# An antibody Fv against a fungal CFEM domain-containing protein

The target was an extracellular membrane CFEM domain-containing protein from the sordariomyceta fungi, possibly a single domain of it. The binding site spanned loops, strands and part of a helix, and mixed aromatic side chains with charged ones.

Target sequence: MKFIYFGILLAATTAYACGDNAYRCKNPDKSVSEEWDATHKICNNLKEDDCYCSHWAEYYCDPYGDNIQKFKDQCEDQGENWYWNEC

Starting heavy and light variable domains: VH: QVQLVQSGAEVKKPGSSVKVSCKASGYTFTKYPISWVRQAPGQGLEYLGIINPENLITNYNEKFKGRVTITADKSTSTAYMELSSLRSEDTAVYYCARWPESESPKVKQSDVWGQGTMVTVSS VL: DVVMTQSPLSLPVTLGQPASISCRSSQSLLRSDGNNSLYWFQQRPGQSPRRLIYKASNLDSGVPDRFSGSGSGTDFTLKISRVEAEDVGVYYCMQAHQGPPTFGQGTKLEIK

Predicted complex (target, then binder):
């Protein structure tokens, strides 16, 4: 899935279910759309796929190997209040 | 301060439906998912489902086989849980909850629970 | 579903003495990142639940340090080093590794 989310849910129905090591960028000062934009951008740059997290009802990045830590680091590198959560 | 306030207790007959409300305040409602959990008398806690208020996507515990419907109204910052085809074993306290998303060492948050809504199903 | 089994189900304790609650899961809760998706909740009489421990061993903010969690895989323990009157209530473990999240039966801690 390579869509930037703009409130269009139909594109999201093609994402596969997240497994064990799926992550999403978070910032308490940003909208859900801004958090997704950050998540999706980092995920695409790492050449990893989106997945759907049924535990949190949100879309996540599904990184593998060394890209797990790279994703986490890149979320935090965006600024002071950026962090990540797991599925 | 962050709060979830639920609607009042209800007494229902078998076969009817109940809809419990959960009004959020003190934070941006669309920012965090809301989960629903119940507790039957003398029993433990049981997960019902979750809603993301931004996109209205839900996920349900399969045990309830389409009897549970969870919705949200962004304009009133209120989530709802409806349970249909009620049976006596559905008698329980129903809670809404916002789980902490900050399990990262960088940000710490507490879970937030509603006060609970007693639903009694009796003939 | 993952079955969570607690023991004991009833735990009478003398004030100031330690308490220990066991939780066993029917499947491993160990994630590939080394964390366990195991959580402990406290429910005081007449109150909503409150999370005490996340990821098996991490104390939530505001939880007294007399509480501790340990274990990995399928076997987990909540300990209270010195029980206080305010600790009366029911304690639940919960897994969030496999959907749906599931809870143990609860352990009722009472002062004897």
């Amino acid at each position: 899935m390579k869509f930037i989310y703009f409130g269009i849910l139909l594109a999201a129905t093609t994402a596969y279910a997240c497994g064990d090591n799926a992550y999403r960028c978070k910032n308490p000062d940003k909208s859900v759309s801004e958090e997704w934009d950050a998540t999706h951008k980092i995920c695409n740059n790492l050449k990893e796929d989106d997945c759907y997290c049924s535990h949190w009802a949100e879309y996540y990045c599904d990184p593998y190997g060394d890209n797990i830590q790279k994703f986490k680091d890149q979320c935090e590198d965006q600024g002071e209040n950026w962090y990540w959560n797991e599925c | 301060q962050v709060q979830l306030v639920q609607s009042g207790a209800e007494v229902k007959k078998p076969g009817s439906s109940v809809k419990v409300s959960c009004k959020a305040s003190g934070y941006t409602f669309t920012k965090y998912p809301i989960s629903w959990v119940r507790q039957a008398p003398g029993q433990g806690l049981e997960y019902l489902g979750i809603i993301n208020p931004e996109n209205l996507i839900t996920n349900y515990n399969e045990k309830f086989k389409g009897r549970v419907t969870i919705t949200a109204d962004k304009s009133t910052s209120t989530a709802y849980m409806e349970l249909s085809s009620l049976r006596s074993e559905d008698t329980a306290v129903y809670y809404c909850a916002r789980w902490p998303e900050s399990e990262s060492p960088k940000v710490k948050q507490s879970d937030v629970w509603g006060q609970g809504t007693m639903v009694t199903v009796s003939s | 579903d993952v079955v969570m089994t607690q023991s004991p189900l009833s735990l009478p304790v003398t004030l100031g003495q330690p308490a220990s609650i066991s939780c066993r899961s029917s499947q491993s809760l160990l994630r590939s990142d080394g964390n366990n998706s195991l959580y402990w909740f406290q429910q005081r009489p007449g109150q909503s639940p409150r999370r005490l421990i996340y990821k098996a061993s991490n104390l939530d903010s505001g939880v007294p340090d007399r509480f501790s969690g340990s274990g990995s895989g399928t076997d987990f323990t909540l300990k209270i080093s010195r029980v206080e009157a305010e600790d009366v209530g029911v304690y639940y473990c919960m897994q969030a590794h496999q959907g749906p999240p599931t809870f143990g039966q609860g352990t009722k801690l009472e002062i004897k």

Heavy-chain residues carry the prefix H:, light-chain residues L: and target residues none, with sequential numbering along each chain in place of an antibody scheme. Every structure and effect on binding here was computed, not measured.

In the starting model, CDR-H1 reached Glu35, CDR-H2 lay along Tyr52 to Tyr59, CDR-H3 touched Lys26, Trp56 and Tyr83, and CDR-L1 met Asp20 and the target's C-terminus. Each round edited the reference, meaning the best design up to that point.

## The Asp20 loop and the surface around Trp56

Round 1 made the edit L:Ser32Asn, and the variant was expected to bind about as well as the starting design, which stayed the reference. Serine had hydrogen-bonded to Asp20 and Asn21. Asparagine gave up those side-chain bonds but kept a backbone bond to Asp20 and rested against it, while H:Pro33 settled onto Trp56. The gains and losses may have balanced.

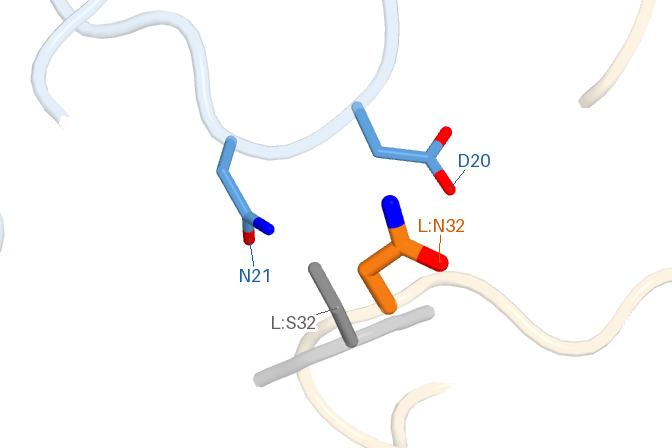
L:Ser32Asn beside Asp20 and Asn21, with the old side chain in gray, the new one in orange and target residues in blue. In every panel, a dashed line is a polar contact in that particular model; the discussion ignores those that don't recur across predictions.

In round 2, H:Pro33Tyr was expected to give a weaker binder and was dropped. Proline had only grazed Trp56 and Glu58, yet with tyrosine the antibody could not be placed reliably on the target. The large ring may have lacked room, or proline may have helped to shape CDR-H1.

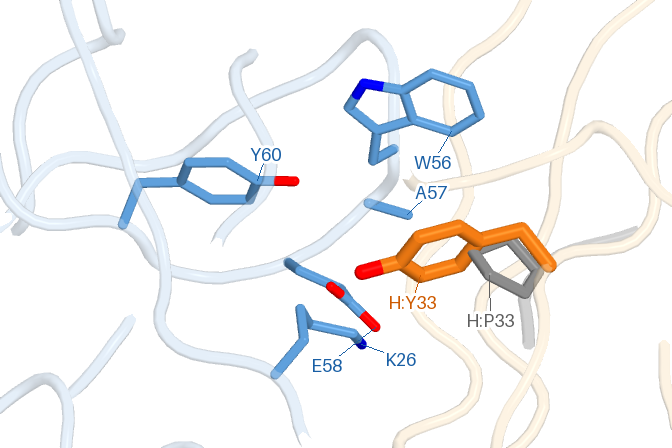
H:Pro33Tyr laid onto the reference pose, near Lys26, Trp56, Ala57 and Glu58.

H:Ile50Lys, in round 3, also produced what was expected to be a weaker binder. Isoleucine had lain against Trp56, and the lysine variant had no dependable binding pose. A longer, charged side chain was probably ill suited to the space beside that ring, and isoleucine stayed.

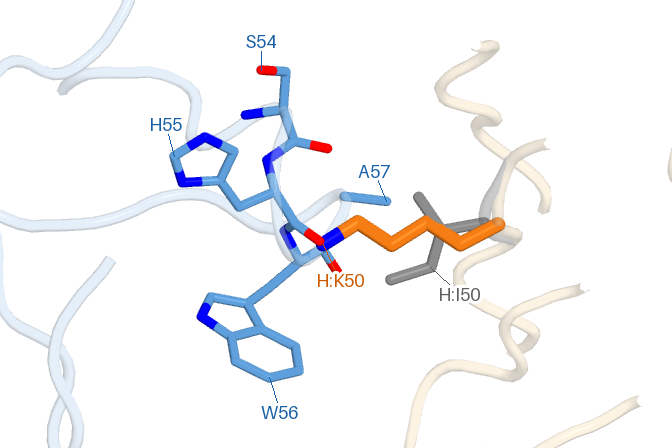
H:Ile50Lys overlaid on the reference pose, with Ser54, His55, Trp56 and Ala57.

## Tyr52, Tyr59 and the loop between them

Round 4 introduced H:Ile57Leu, which was expected to make a far stronger binder and became the new reference. Both side chains nestled against Tyr52 and Tyr59, and the one new contact was a hydrogen bond from nearby H:Asn55 to Glu58. Leucine branches farther from the backbone than isoleucine, which may have let CDR-H2 sit more comfortably, although the contacts hardly explained so large a gain.

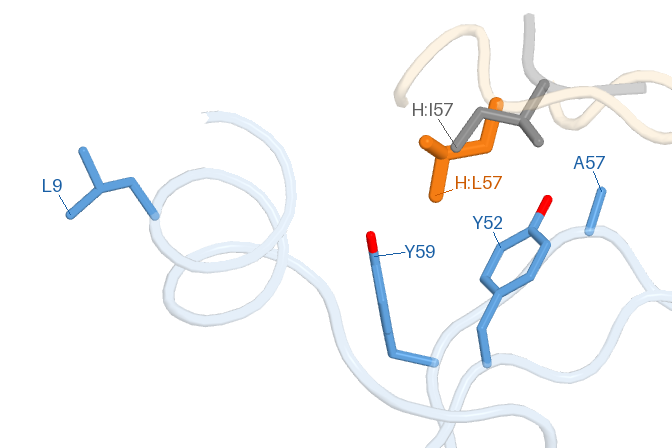
H:Ile57Leu with Tyr52, Ala57 and Tyr59.

With H:Leu57Ala in round 5, the design was expected to be a far weaker binder, so leucine was kept. No trustworthy pose emerged. Alanine's methyl group presumably could not cover the tyrosine surfaces that leucine had reached, suggesting that this position needed hydrophobic bulk as well as a suitable shape.

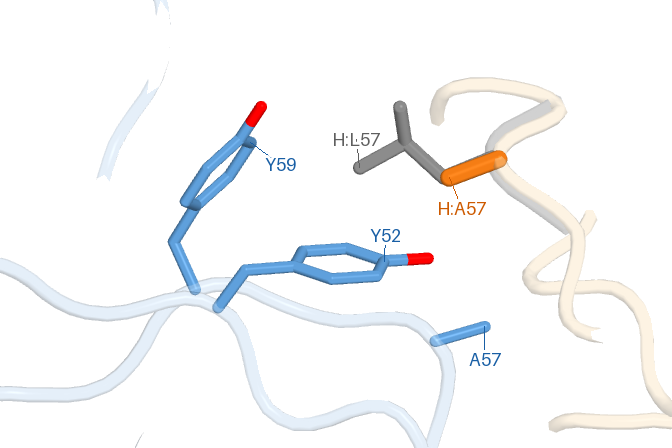
H:Leu57Ala laid onto the reference pose, beside Tyr52, Ala57 and Tyr59.

Round 6 combined H:Asn59Leu, H:Trp99Met and H:Pro100Phe; the result was expected to be a much weaker binder and was discarded. In the reference, H:Asn59 had leaned on Ser54, while H:Trp99 and H:Pro100 only brushed Trp56. The variant's placement was uncertain. Replacing a bulky ring and a rigid proline may have reshaped CDR-H3, but no edit could be blamed individually.

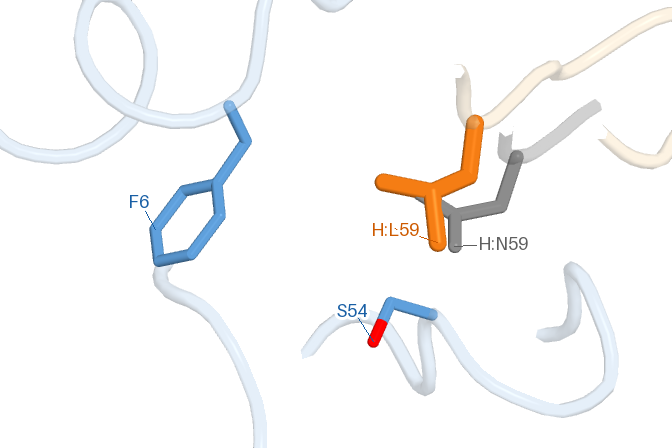
H:Asn59Leu with Phe6 and Ser54.

## Tyr83 and the wider heavy-chain footprint

Predicted binding was essentially unchanged by H:Ser104Phe in round 7, and the edit was not kept. Serine had touched Tyr83, and phenylalanine extended that contact to Trp84. Elsewhere, H:Asn55 lost its bond to Glu58, and the negative H:Glu101 came close to that same glutamate. These costs may have offset the added aromatic contact.

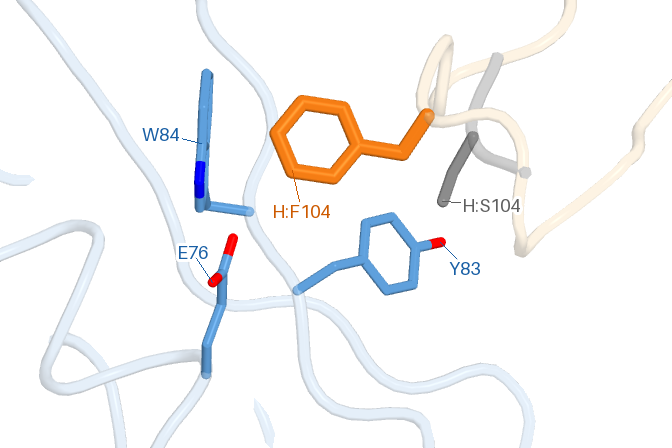
H:Ser104Phe with Glu76, Tyr83 and Trp84.

Round 8 brought together H:Lys31Tyr, H:Pro100Val and L:Asp33Leu, and was expected to yield a far weaker binder. H:Lys31 had formed a salt bridge with Glu35 and hydrogen bonds to the backbone of Asn27 and Lys30. H:Pro100 had skimmed Trp56, and L:Asp33 had sat near the like charge of Glu86. Losing the lysine was a plausible cause, but simultaneous edits and an unreliable pose left that open. The reference stood.

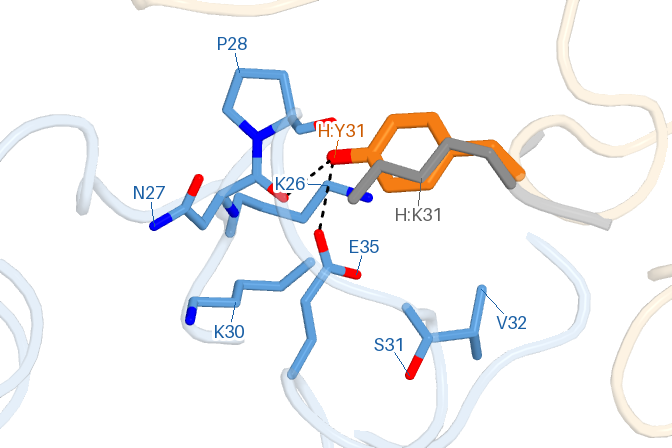
H:Lys31Tyr among Lys26, Asn27, Pro28, Lys30 and Glu35.

The round 9 variant, carrying H:Ile50Arg, H:Asn55Thr and H:Ser104Val, was expected to be a much weaker binder and was set aside. The original residues had contacted Trp56, Glu58 and Tyr83, respectively, and the new complex could not be modelled with confidence. Arginine may have repeated the problem of lysine in round 3, though its share was not isolated.

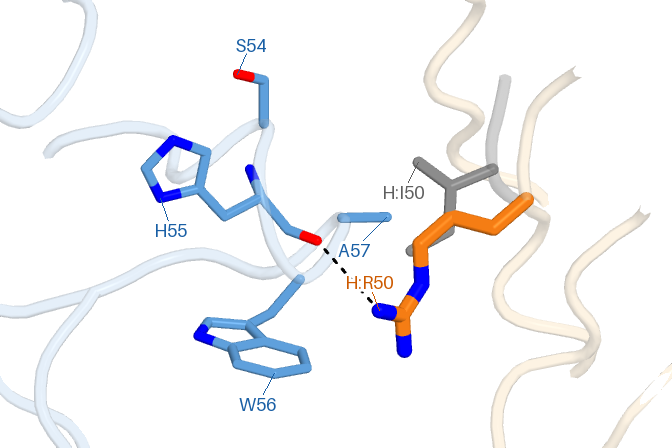
H:Ile50Arg beside Ser54, His55, Trp56 and Ala57.

## Around the acidic residues Asp20, Glu58 and Glu86

Round 10 tried L:Arg31Tyr, and a weaker binder was expected, so arginine remained. It had hydrogen-bonded to the backbone of both Asp20 and Cys87. Tyrosine kept the Cys87 bond and still touched Asp20, but no longer bonded to it. L:Ser32 also lost its packing against Asp20, although L:Ala96 gained contact with His55. Arginine's branched, positive tip seemed better able to bridge these parts of the target.

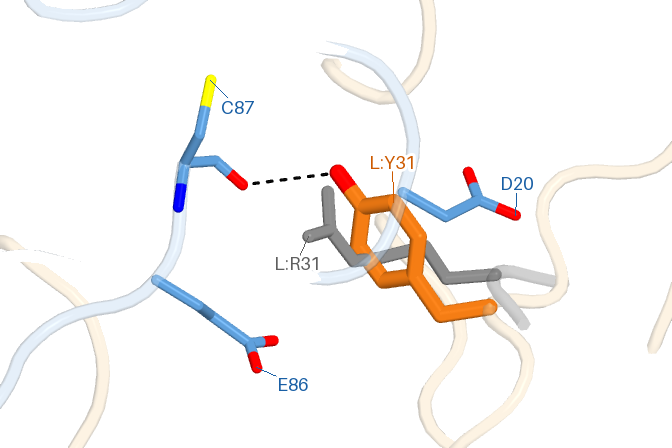
L:Arg31Tyr with Asp20, Glu86 and Cys87.

Round 11 combined H:Asn55His, H:Glu101Pro and L:Asp33Ser. This design was expected to be a stronger binder and became the reference. At H:55, histidine exchanged asparagine's bond to Glu58 for a hydrogen bond and close contact with Ser33. H:Glu101 had touched Trp56 and formed a salt bridge with Lys26, whereas proline held Lys26 through its backbone. Nearby, H:Ser102 gained a bond to Tyr83 and contact with Asn85, and H:Glu103 came to rest on Trp56.

On the light chain, L:Ser33 hydrogen-bonded to Glu86, where aspartate had presented a like charge. Shedding negative charge near an acidic surface and stiffening CDR-H3 may both have helped, but the credit belonged to the edits as a group.

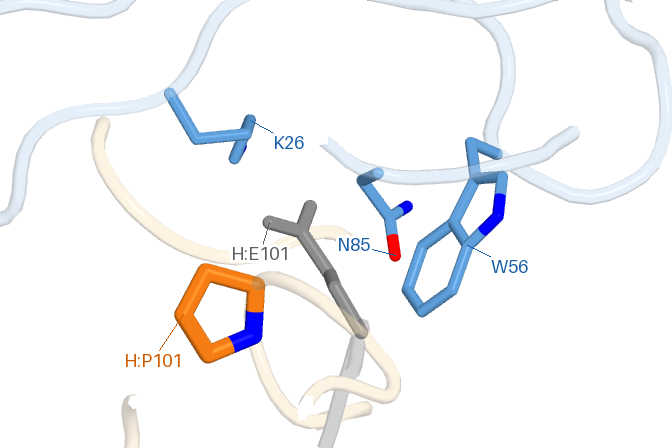
H:Glu101Pro with Lys26, Trp56 and Asn85.

In round 12, H:Asn52Asp, L:Arg31Lys and L:Ala96Ile were together expected to make a weaker binder and were not adopted. H:Asn52 had bonded to Glu58 and the Trp56 backbone; aspartate lost those bonds and put a negative charge beside Glu58. L:Arg31 had bonded to the backbone of Gly19, Asp20 and Cys87 and paired with Glu86, but lysine retained only the Cys87 bond. CDR-H3 also lost its bonds to Lys26 and Tyr83. Isoleucine added contact with His55 and Trp56, apparently too little to compensate.

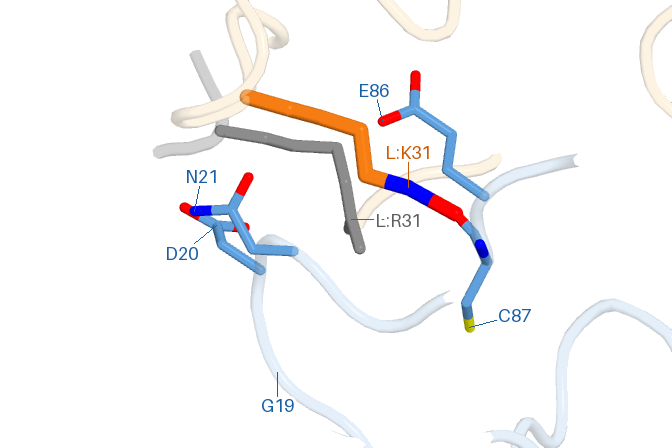
L:Arg31Lys with Gly19, Asp20, Asn21, Glu86 and Cys87.

H:His55Arg followed in round 13, with a weaker binder expected, and histidine was retained. Arginine traded the Ser33 contacts for packing against Val32 and Trp36 and a salt bridge with Glu58, while H:Glu54 gained bonds to the backbone of Val32 and Ser33. These contacts looked favorable and did not explain the outcome, a reminder that a new salt bridge need not improve a design.

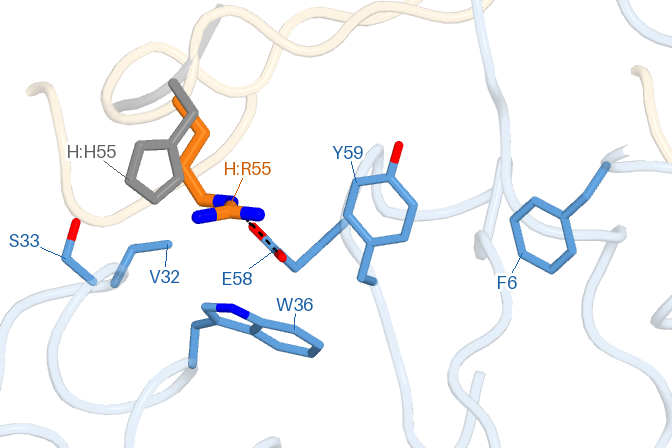
H:His55Arg with Val32, Ser33, Trp36 and Glu58.

## CDR-H3, CDR-L1 and CDR-H1

Round 14 made the edits H:Ser102Met, L:Ser32Asp and L:Ser33Ile, and the variant, expected to be a weaker binder, was dropped. Methionine lost serine's bond to Tyr83 and only grazed Asn85 and Glu86. L:Asp32 lost the hold on Asp20, perhaps through charge repulsion, and L:Ile33 made no lasting contact where serine had bonded to Glu86. Small hydroxyl side chains seemed to suit these positions, though their separate contributions were unresolved.

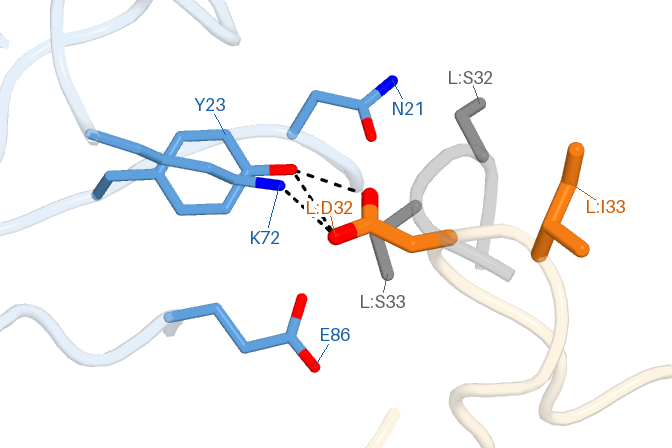
L:Ser32Asp and L:Ser33Ile near Asn21, Tyr23 and Glu86, with the old binder laid onto the new pose.

After H:Glu103Leu in round 15, the design was expected to be a weaker binder, so glutamate stayed. It had hydrogen-bonded to the target's His55, lain against Trp56 and bonded to Asn85 through its backbone. Leucine merely brushed Tyr83. The H:Pro101 bond to Lys26, the H:Val107 contact with Tyr83 and the L:Arg31 bond to Asp20 also disappeared, suggesting that glutamate helped to seat the whole loop.

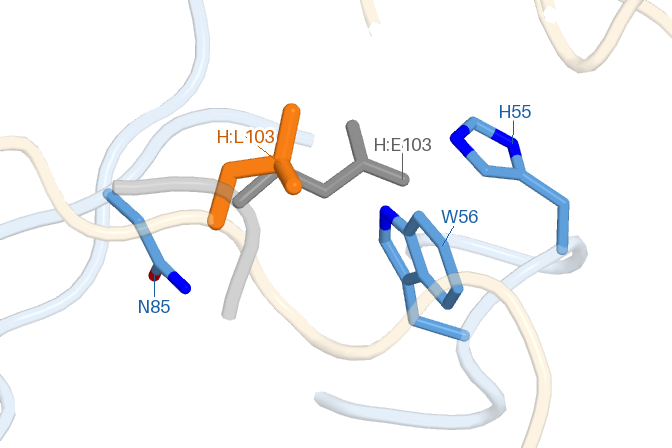
H:Glu103Leu with the target's His55, Trp56 and Asn85.

Round 16 joined H:Lys31Glu, L:Arg31Lys and L:Asn35Leu; a far weaker binder was expected, and none was kept. H:Glu31 lost lysine's salt bridge with Glu35 and its bonds to Asn27 and Lys30. L:Lys31 kept the Cys87 bond but only rested against Glu86, and L:Leu35 lost asparagine's hydrogen bond to that residue. Removing partners for Glu35 and Glu86 together probably contributed to the large drop.

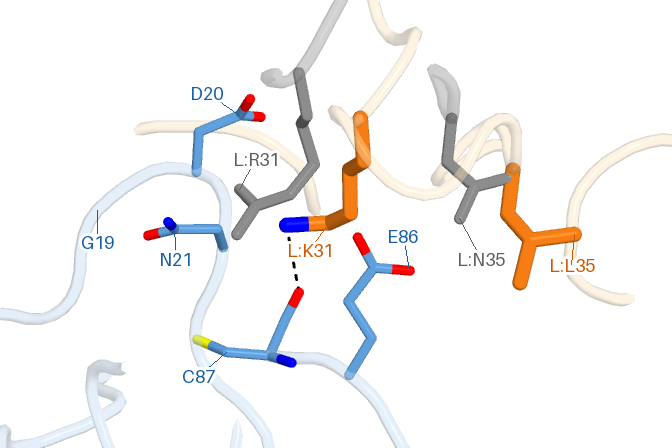
L:Arg31Lys and L:Asn35Leu with Gly19, Asp20, Glu86 and Cys87.

## Trp56, Ala57 and Glu58

In round 17, H:Ile50Phe was expected to make a much weaker binder and was rejected. Isoleucine had fitted against Trp56 and Ala57, whereas the variant found no convincing pose. Because phenylalanine is also hydrophobic, this result and round 3 pointed to a limit on size or shape at this position.

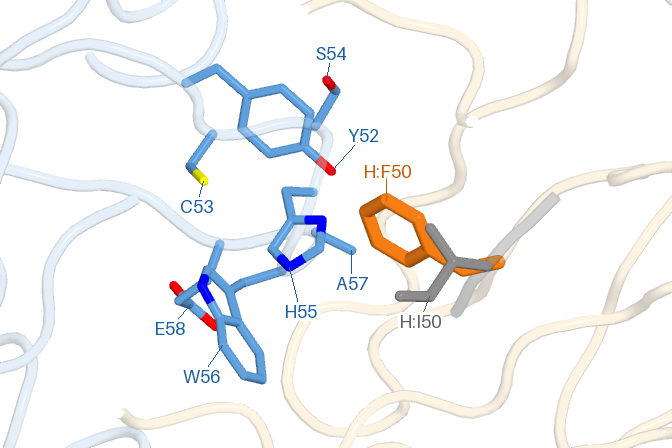
H:Ile50Phe overlaid on the reference pose, with Tyr52, His55, Trp56 and Ala57.

Round 18 tested H:Asn52Asp, H:Pro100Arg and L:Ser33Thr, a combination expected to be a far weaker binder, leaving the reference unchanged. H:Asn52 had bonded to Trp56 and Glu58, H:Pro100 had lightly touched Trp56, and L:Ser33 had bonded to Glu86. The new pose was too uncertain to interpret. Repulsion from Glu58 or a distorted CDR-H3 was possible, but neither was established.

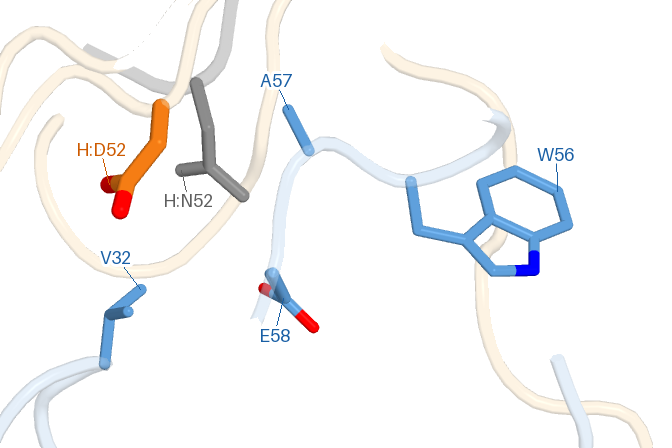
H:Asn52Asp with Val32, Trp56, Ala57 and Glu58.

## The whole interface

The best design came from round 11 and carried H:Asn55His, H:Ile57Leu, H:Glu101Pro and L:Asp33Ser. It was expected to be a far stronger binder than the starting design, and its interface was modelled with confidence.

Final sequences: VH: QVQLVQSGAEVKKPGSSVKVSCKASGYTFTKYPISWVRQAPGQGLEYLGIINPEHLLTNYNEKFKGRVTITADKSTSTAYMELSSLRSEDTAVYYCARWPPSESPKVKQSDVWGQGTMVTVSS VL: DVVMTQSPLSLPVTLGQPASISCRSSQSLLRSSGNNSLYWFQQRPGQSPRRLIYKASNLDSGVPDRFSGSGSGTDFTLKISRVEAEDVGVYYCMQAHQGPPTFGQGTKLEIK

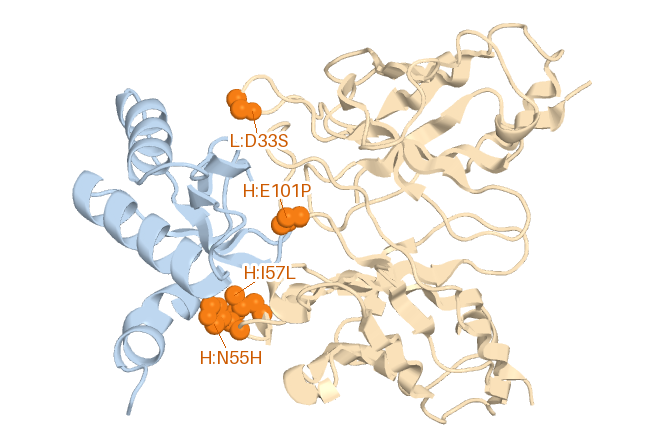
The whole final complex, with the target in pale blue, the binder in pale orange and side chains that differ from the start as orange spheres.

Against the target's aromatic surface, the predictions favored medium-sized aliphatic side chains: leucine at H:57 on Tyr52 and Tyr59, and isoleucine at H:50 on Trp56 and Ala57. Around these, they favored specific polar partners, namely L:Arg31 bridging the Asp20 loop and the C-terminus, H:His55 on Ser33, and H:Glu103 on the target's His55. Support for a positive H:Lys31 at Glu35, a neutral H:Asn52 at Glu58, prolines at H:100 and H:101, and small hydrogen-bonding residues at H:102, L:33 and L:35 was less direct, coming only from combined edits.

Asparagine at L:32 and phenylalanine at H:104 were tolerated without predicted gain. The changes to avoid were larger side chains at H:33 or H:50, a much smaller one at H:57 and, more tentatively, negative charges facing Asp20, Glu35, Glu58 or Glu86 and hydrophobic replacements for hydrogen-bonding side chains.